Mutations in a nanobody designed against a cupin type-2 domain-containing protein

Target, a cupin type-2 domain-containing protein from Actinomycetota: MGRHPVYLESMDMLPVEITTATETLRVGSELATVLATTEETNGDLFAVELQMPPGGGPPVMHRHAPSEIYRVLSGEFAFYITGPDGTTTRRVAGAGETVTLAGDTPHTVRNESTEDAVAFQVHAPGGPMEGFIRSAAELAADHPPTIEEVLDIAERNGIELLGPVPDVHPSW

Starting nanobody, numbered sequentially along the chain: QVQLVESGGGLVRTGGSLRLSCAASGSTYPPVRMKWYRQAPGLQREWIATIDLGGYTYYASSVEGRFTGSRENEETVYLYLNNLEPEDTAVYYCEVSIGLPDFGYWGQGTQVTVSS

Computed backbone of the complex, before any changes:
């Protein structure tokens, strides 16, 4: 069932969007429940609830023009963020914490814990990341994708892959 | 095409040890992350270890301290299973994650059986 707007009773009121159905996409090892599409926001935003299992998360550092906000709802996420000076730091965010990633900031995010992690996530503008997430879900629907297919969807959606996640942990 | 081969499983007694290996082949760009899972009969797959390209490893609490992962190179990782218990009986799978998002490619698995 698709999404549709619900309007309040008054003809002079602003429209209110109340979502009556949700769409869940499997994106690699993660689940993304769509909360607001790019189309619904006139291109401005794409919003999901992201569930990342233990050991999950993008395996490489990457960057892209859209900004991201994570509001952690449960569990914890390890964020690897490269600052303007080229230094990468690791920060763990847990429930109730917010992480903001400005566009073009090199980063990745991983669940390095033993519990599922869940966050509300917003992308602005919405198009590139919605395009990527939907392509990723479709690509894996029937069979494991090839490496060429994975690289192609990243390129088509403006996602630059930057290489391995730096080792900023103690050895033990 | 990414191809995975797990090996090293077998029958061992309680308290015994095994070394599992996983070799991945195929084109990899960007760097590969490799994970170990296991699946006991009738249960869901359980993540047990992740080995990043740089060799950093992290573990599920159920195996921490007993299992040790290491990376030999970009294509090959090991999982050392020590002080095995009957509850560790499972098929052990290696998974390679490539690109973005972390799509998983799985091998056929290797059986570990721990007898009392």
């Amino acid at each position: 069932m698709g999404r549709h707007p619900v309007y309040l009773e008054s003809m002079d009121m602003l429209p209110v969007e109340i979502t009556t159905a949700t769409e869940t996409l499997r994106v690699g090892s993660e689940l993304a429940t769509v909360l607001a599409t790019t189309e619904e926001t006139n291109g401005d935003l794409f919003a999901v609830e992201l569930q990342m299992p233990p050991g999950g998360g993008p395996p490489v550092m990457h960057r892209h023009a859209p900004s991201e906000i994570y509001r952690v709802l449960s569990g914890e996420f390890a964020f690897y963020i490269t600052g303007p000076d080229g230094t990468t730091t690791r920060r763990v965010a847990g429930a109730g914490e917010t992480v903001t990633l400005a566009g073009d900031t090199p980063h990745t995010v991983r669940n390095e814990s033993t519990e599922d992690a869940v966050a509300f996530q917003v992308h602005a503008p919405g198009g590139p990341m919605e395009g990527f997430i939907r392509s990723a879900a479709e690509l894996a629907a029937d069979h494991p994708p090839t490496i060429e297919e994975v690289l192609d969807i990243a390129e088509r959606n403006g996602i630059e892959l930057l290489g391995p996640v730096p080792d900023v942990h103690p050895s033990w | 095409q990414v191809q995975l081969v797990e090996s090293g499983g077998g029958l061992v007694r309680t308290g015994g040890s095994l070394r599992l290996s996983c070799a991945a082949s195929g084109s990899t760009y960007p760097p590969v992350r490799m994970k170990w899972y296991r699946q006991a009969p009738g249960l869901q797959r359980e993540w047990i270890a992740t080995i990043d390209l740089g060799g950093y490893t992290y573990y599920a609490s159920s195996v921490e301290g007993r299992f040790t992962g290491s990376r030999e190179n970009e294509e090959t990782v090991y999982l050392y299973l020590n002080n095995l218990e009957p509850e560790d009986t499972a098929v052990y799978y290696c998974e390679v994650s490539i690109g973005l998002p972390d799509f998983g490619y799985w091998g056929q698995g290797t059986q570990v059986t721990v007898s009392s």

All structures and binding effects described here are computed, not measured.

Trial 1. When S27I is applied to the starting nanobody, predicted binding weakens greatly. Ser27 in CDR1 only grazes target Ile147. Isoleucine might seem a natural partner for that hydrophobic residue, but the variant cannot be placed reliably on the target. The loop may need a small or polar residue here.

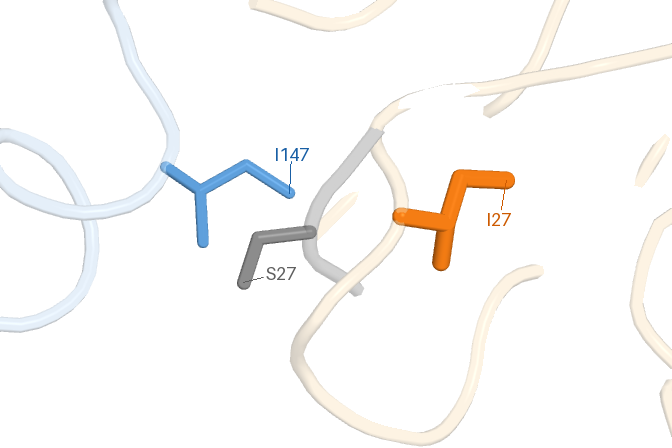
S27I laid onto the parent's pose near target Ile147, with the old side chain in gray, the new one in orange and target residues in blue. Throughout, dashed lines are the polar contacts of just the one model drawn; some don't hold up in repeat predictions, and the text doesn't count them.

Trial 2. If S27I and D102S are introduced together, binding is expected to fall sharply. Asp102 in CDR3 hydrogen-bonds to target Ser29 and to the backbones of Ser29 and Gly57. Serine has less reach and no charge, and no dependable pose emerges. Since S27I is damaging alone, the effect of D102S cannot be separated.

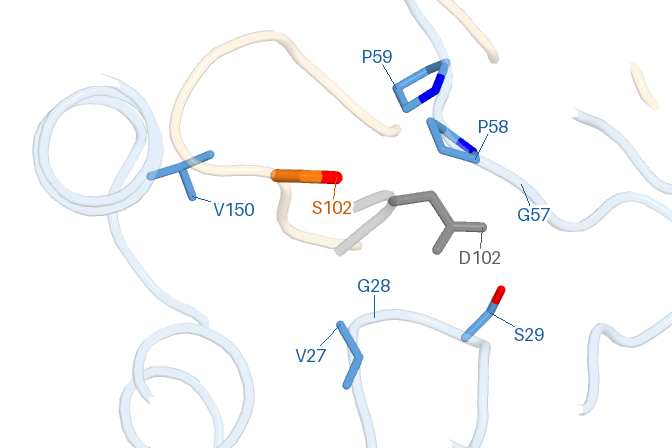
D102S laid onto the parent's pose near target Ser29, Gly57 and Pro59.

Trial 3. After I98P, the computed affinity is much lower. Ile98 in CDR3 rests against Ile147 on a target helix, and the variant's position on the target is uncertain. Proline shortens the hydrophobic side chain, removes a backbone NH and restricts the backbone, any of which could disturb the loop.

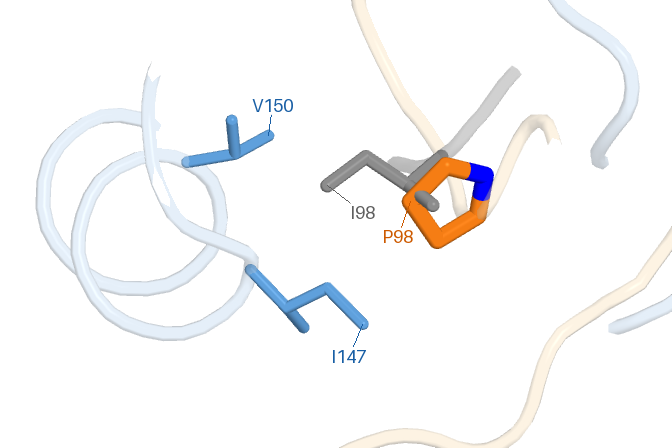
I98P beside target Ile147 and Val150.

Trial 4. In the D102Y variant, predicted recognition of the target is far poorer. Asp102 lies near the like charge of target Glu30, yet neutralizing it with tyrosine leaves no convincing complex. Its hydrogen bonds to the target's Ser29 and Gly57 loops probably outweigh that repulsion, and an aromatic ring may not fit between them.

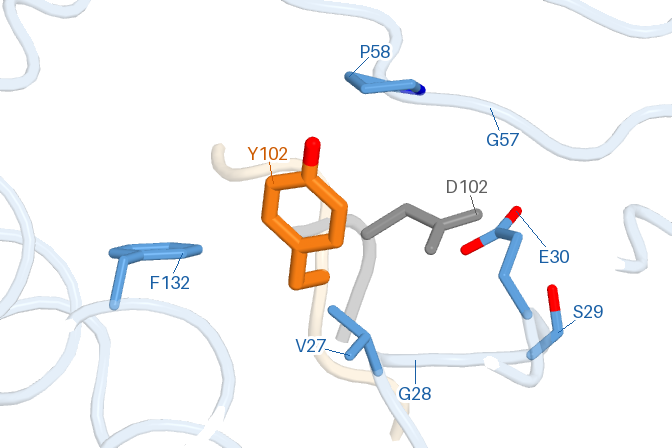
D102Y beside target Ser29, Glu30 and Gly57.

Trial 5. The P101M variant, modelled with the target, appears to be a weaker binder. Pro101 in CDR3 lies against target Val27, Gly28, Phe132 and Ala136. Methionine is also hydrophobic, but gives no settled pose, suggesting that the compact, rigid ring matters. The parent sequence remains the starting one.

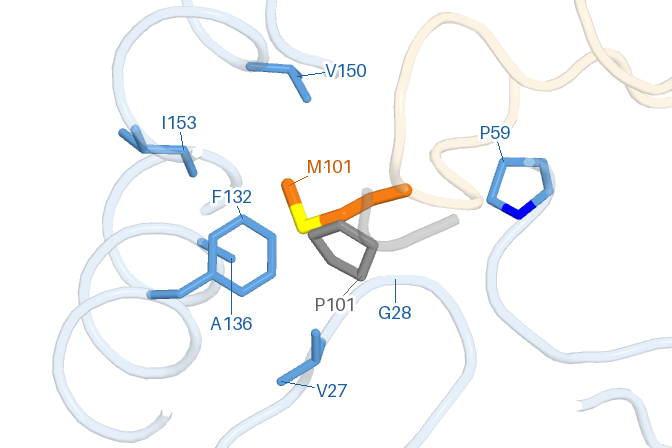
P101M beside target Val27, Gly28, Phe132 and Ala136.

Trial 6. When Y105M is applied, binding should weaken substantially. Tyr105, at the end of CDR3, leans on target Pro144 and Pro145 and hydrogen-bonds to the Pro145 backbone. Methionine has neither the ring nor the hydroxyl and is more flexible. Its contacts cannot be assigned with confidence.

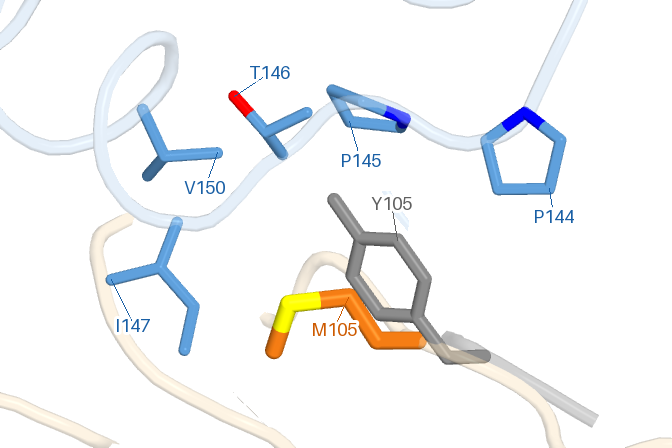
Y105M beside target Pro144 and Pro145.

Trial 7. If Y105V is introduced, predicted binding improves. Val105 makes no lasting target contact, so the tyrosine's interactions are dispensable. Elsewhere, binder Tyr29 gains target Ile147, while binder Trp47 and Pro101 lose target Thr114 and Gly28, respectively. The contacts do not explain why valine helps where methionine harms, although a short, β-branched residue may better support the base of CDR3. Y105V enters the parent sequence.

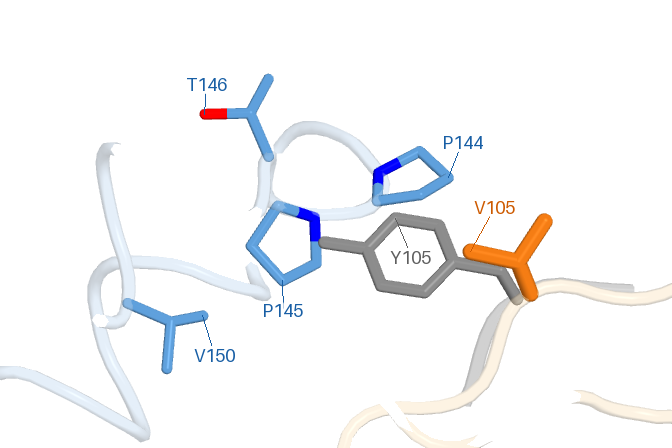
Y105V near target Pro144, Pro145 and Thr146.

Trial 8. After Y56E, the modelled affinity drops steeply. Tyr56 in CDR2 lies against His169 in a target loop. Glutamate replaces a broad aromatic surface with a charge that is costly to bury, a plausible reason why no reliable binding mode is found.

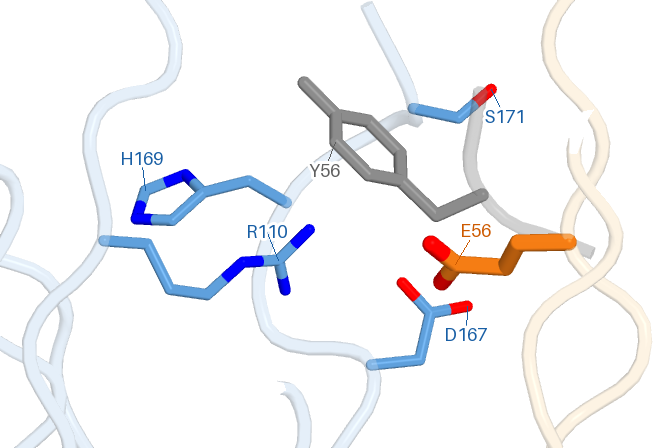
Y56E near target Arg110, Asp167 and His169.

Trial 9. In the G99V variant, recognition is predicted to be much poorer. Gly99 in CDR3 lightly brushes target Pro59, Ile147 and Val150. These hydrophobic neighbours might appear to invite a side chain, but valine yields no well-defined complex. Space may be too tight, or the loop may need the backbone freedom of glycine.

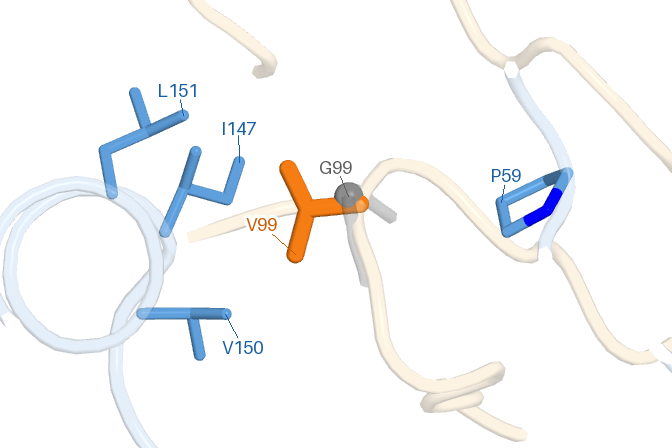
G99V beside target Pro59, Ile147 and Val150.

Trial 10. The variant combining G99A and F103N is computed to bind far more weakly. Phe103 in CDR3 covers a largely hydrophobic patch that includes target Ala136, Leu139, Ala140, Pro145 and Val150. Polar asparagine is a poor chemical match, while alanine adds a methyl group at position 99. The pose is uncertain, and either mutation could be responsible.

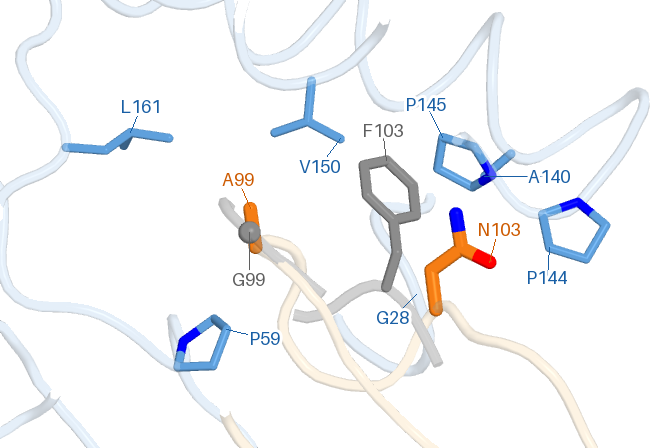
G99A and F103N near target Pro59, Ala140, Pro145 and Val150.

Trial 11. When I98L and L100F are applied together, predicted binding declines sharply. In the parent sequence, Ile98 meets target Ile147, and Leu100 nestles among target Pro58, Val60, His62, Phe132 and Leu161. Both replacements preserve hydrophobicity, yet no trustworthy pose results. Shape therefore seems important, whether through the altered branching at 98, the extra bulk at 100, or both.

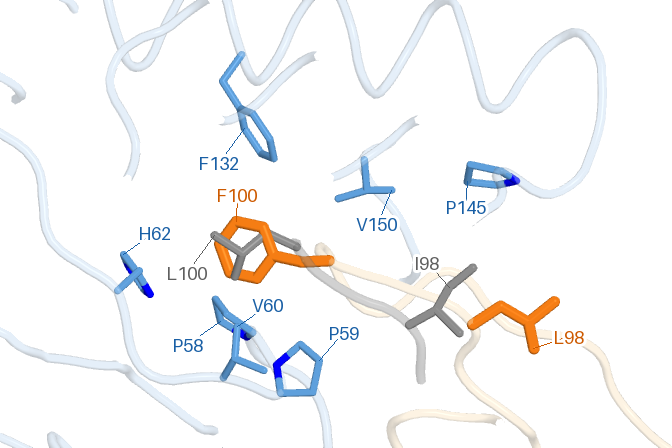
I98L and L100F near target Pro58, Val60, His62 and Phe132.

Trial 12. If Y56R is introduced, binding is expected to be much weaker. Arginine replaces the ring that meets target His169, and the nanobody again lacks a credible placement. With either charge unfavorable here, the neutral aromatic side chain is probably what this site rewards.

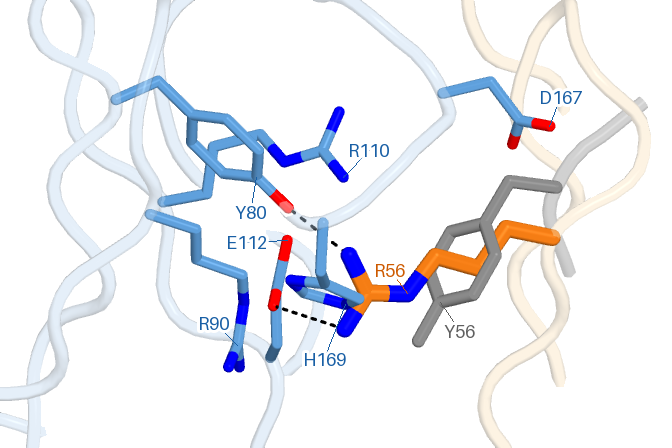
Y56R near target Arg110, Glu112 and His169.

Trial 13. After R33E, the predicted affinity is about the same. Arg33 in CDR1 hydrogen-bonds to the target Gly57 backbone and touches Pro59, but sits close to the like charge of target Arg110. Glu33 keeps the Pro59 contact and trades the hydrogen bond for a salt bridge to Arg110. However, binder Asp52 loses its own bridge to that arginine. Binder Ile98 and Leu100 also lose target Ile147 and Val60, respectively, while Pro101 regains target Gly28. Gains and losses appear to cancel, and the mutation is not retained.

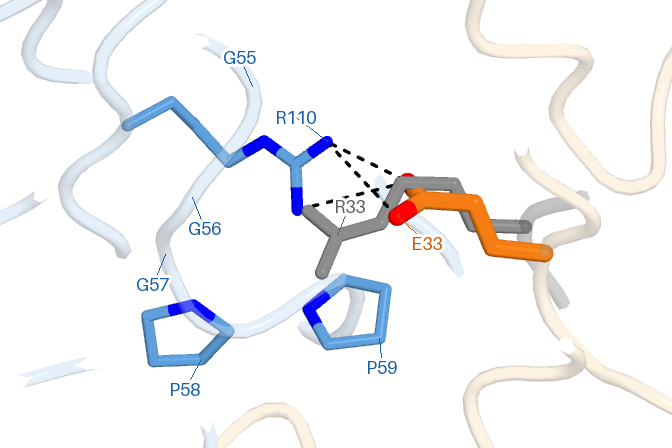
R33E beside target Gly57, Pro59 and Arg110.

Trial 14. In the variant carrying Y58N and D102A, modelled recognition is far poorer. Asparagine removes the CDR2 ring that rests on target Glu112, and alanine cannot make the side-chain hydrogen bonds of Asp102 at the target's Ser29 and Gly57 loops. No clear pose remains. The result is consistent with a need for Asp102, but does not isolate it.

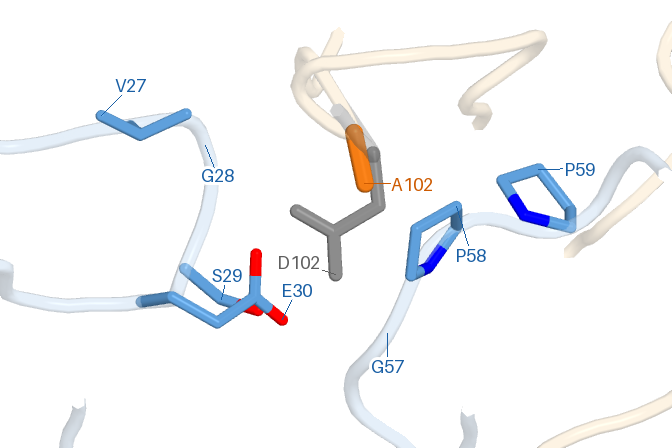
D102A beside target Ser29, Glu30 and Gly57.

Trial 15. The G54S variant, modelled in complex with the target, appears to be a stronger binder. Gly54 in CDR2 has no persistent target contact, whereas Ser54 just reaches target Asp167. So light a touch hardly explains the gain, and serine may also steady the loop. G54S joins Y105V in the parent sequence.

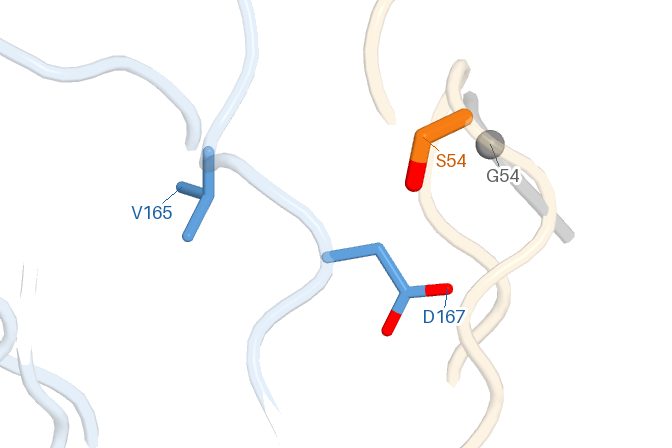
G54S near target Val165 and Asp167.

Trial 16. When R33D is applied, binding is predicted to strengthen. Like glutamate, Asp33 gives up the hydrogen bond to target Gly57, stays against Pro59 and forms a salt bridge with Arg110. This time binder Asp52 keeps its bridge too. Binder Tyr56 gains packing and a hydrogen bond with target Glu112, and Leu100 reaches target Ile159, although Asp102 loses a backbone-to-backbone hydrogen bond with target Ser29. The shorter acid may let both carboxylates share Arg110, with the caveat that glutamate was tested without G54S. R33D is carried forward.

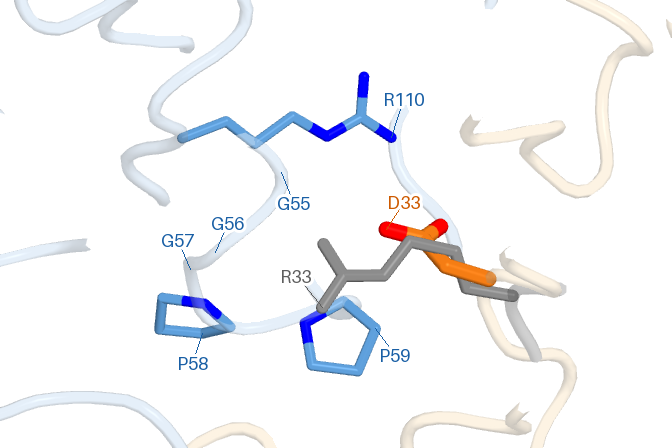
R33D beside target Gly57, Pro59 and Arg110.

Trial 17. If V32A and Y58F are introduced together, predicted binding improves. Ala32 in CDR1 grazes target Pro59 just as valine does. Phe58 keeps the ring against target Glu112 and, lacking the hydroxyl, also lies against Arg110. Binder Pro31 gains target Val60 and Gly163, and framework Ser61 forms a backbone hydrogen bond with target Thr114. Binder Tyr29, Ser97 and Phe103 lose target Ile147, Pro59 and Gly28, respectively. These scattered changes suggest a small shift of the nanobody that cannot be credited to either mutation alone. Both are kept.

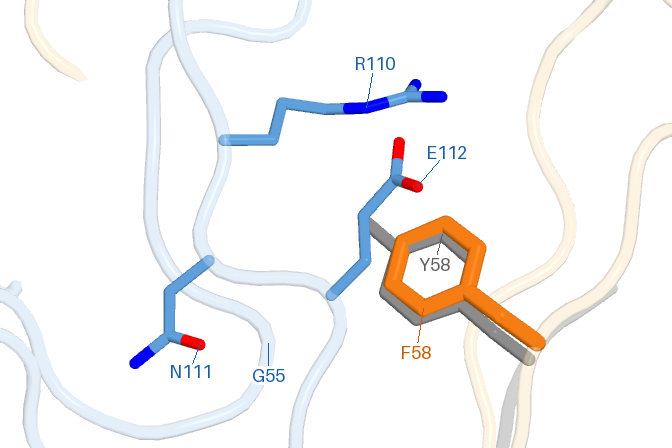
Y58F beside target Arg110, Asn111 and Glu112.

The best design overall carries V32A, R33D, G54S, Y58F and Y105V. It has a confidently modelled interface and is predicted to bind far better than the starting nanobody.

Final sequence: QVQLVESGGGLVRTGGSLRLSCAASGSTYPPADMKWYRQAPGLQREWIATIDLSGYTFYASSVEGRFTGSRENEETVYLYLNNLEPEDTAVYYCEVSIGLPDFGVWGQGTQVTVSS

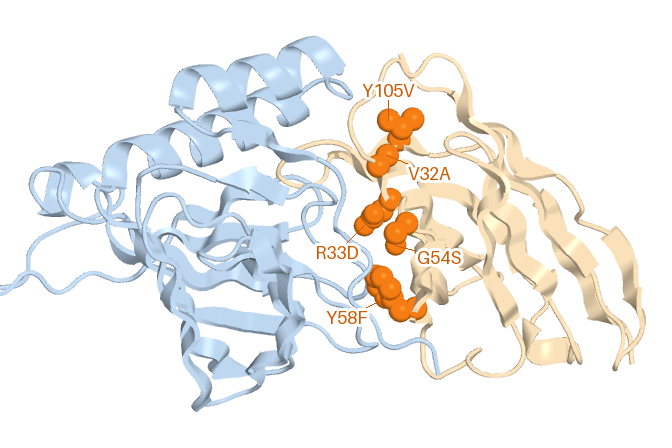
The final complex, with the target in pale blue, the binder in pale orange and side chains that differ from the start as orange spheres.

The predictions favor a binder that preserves the central CDR3 segment. Ile98 meets target Ile147, and Gly99 stays small and flexible. Leu100 fits among target Pro58, His62, Phe132, Ile159 and Leu161, while rigid Pro101 lies against target Val27, Phe132 and Ala136. Asp102 supplies hydrogen bonds to target Ser29 and Gly57, and Phe103 covers the hydrophobic helical surface around target Leu139 and Val150. The evidence for Leu100 and Phe103 comes only from their contacts and from paired mutations.

Around target Arg110, the predictions favor short acidic side chains at binder positions 33 and 52. They also favor aromatic rings at 56 and 58, facing target His169 and Glu112, serine at 54 near target Asp167, and valine at 105 despite its lack of steady contact. They disfavor either charge at 56, isoleucine at 27, methionine at 101 or 105, proline at 98 and added bulk at 99 or 102. A hydrophobic neighbour on this target is not by itself a reason to enlarge a side chain.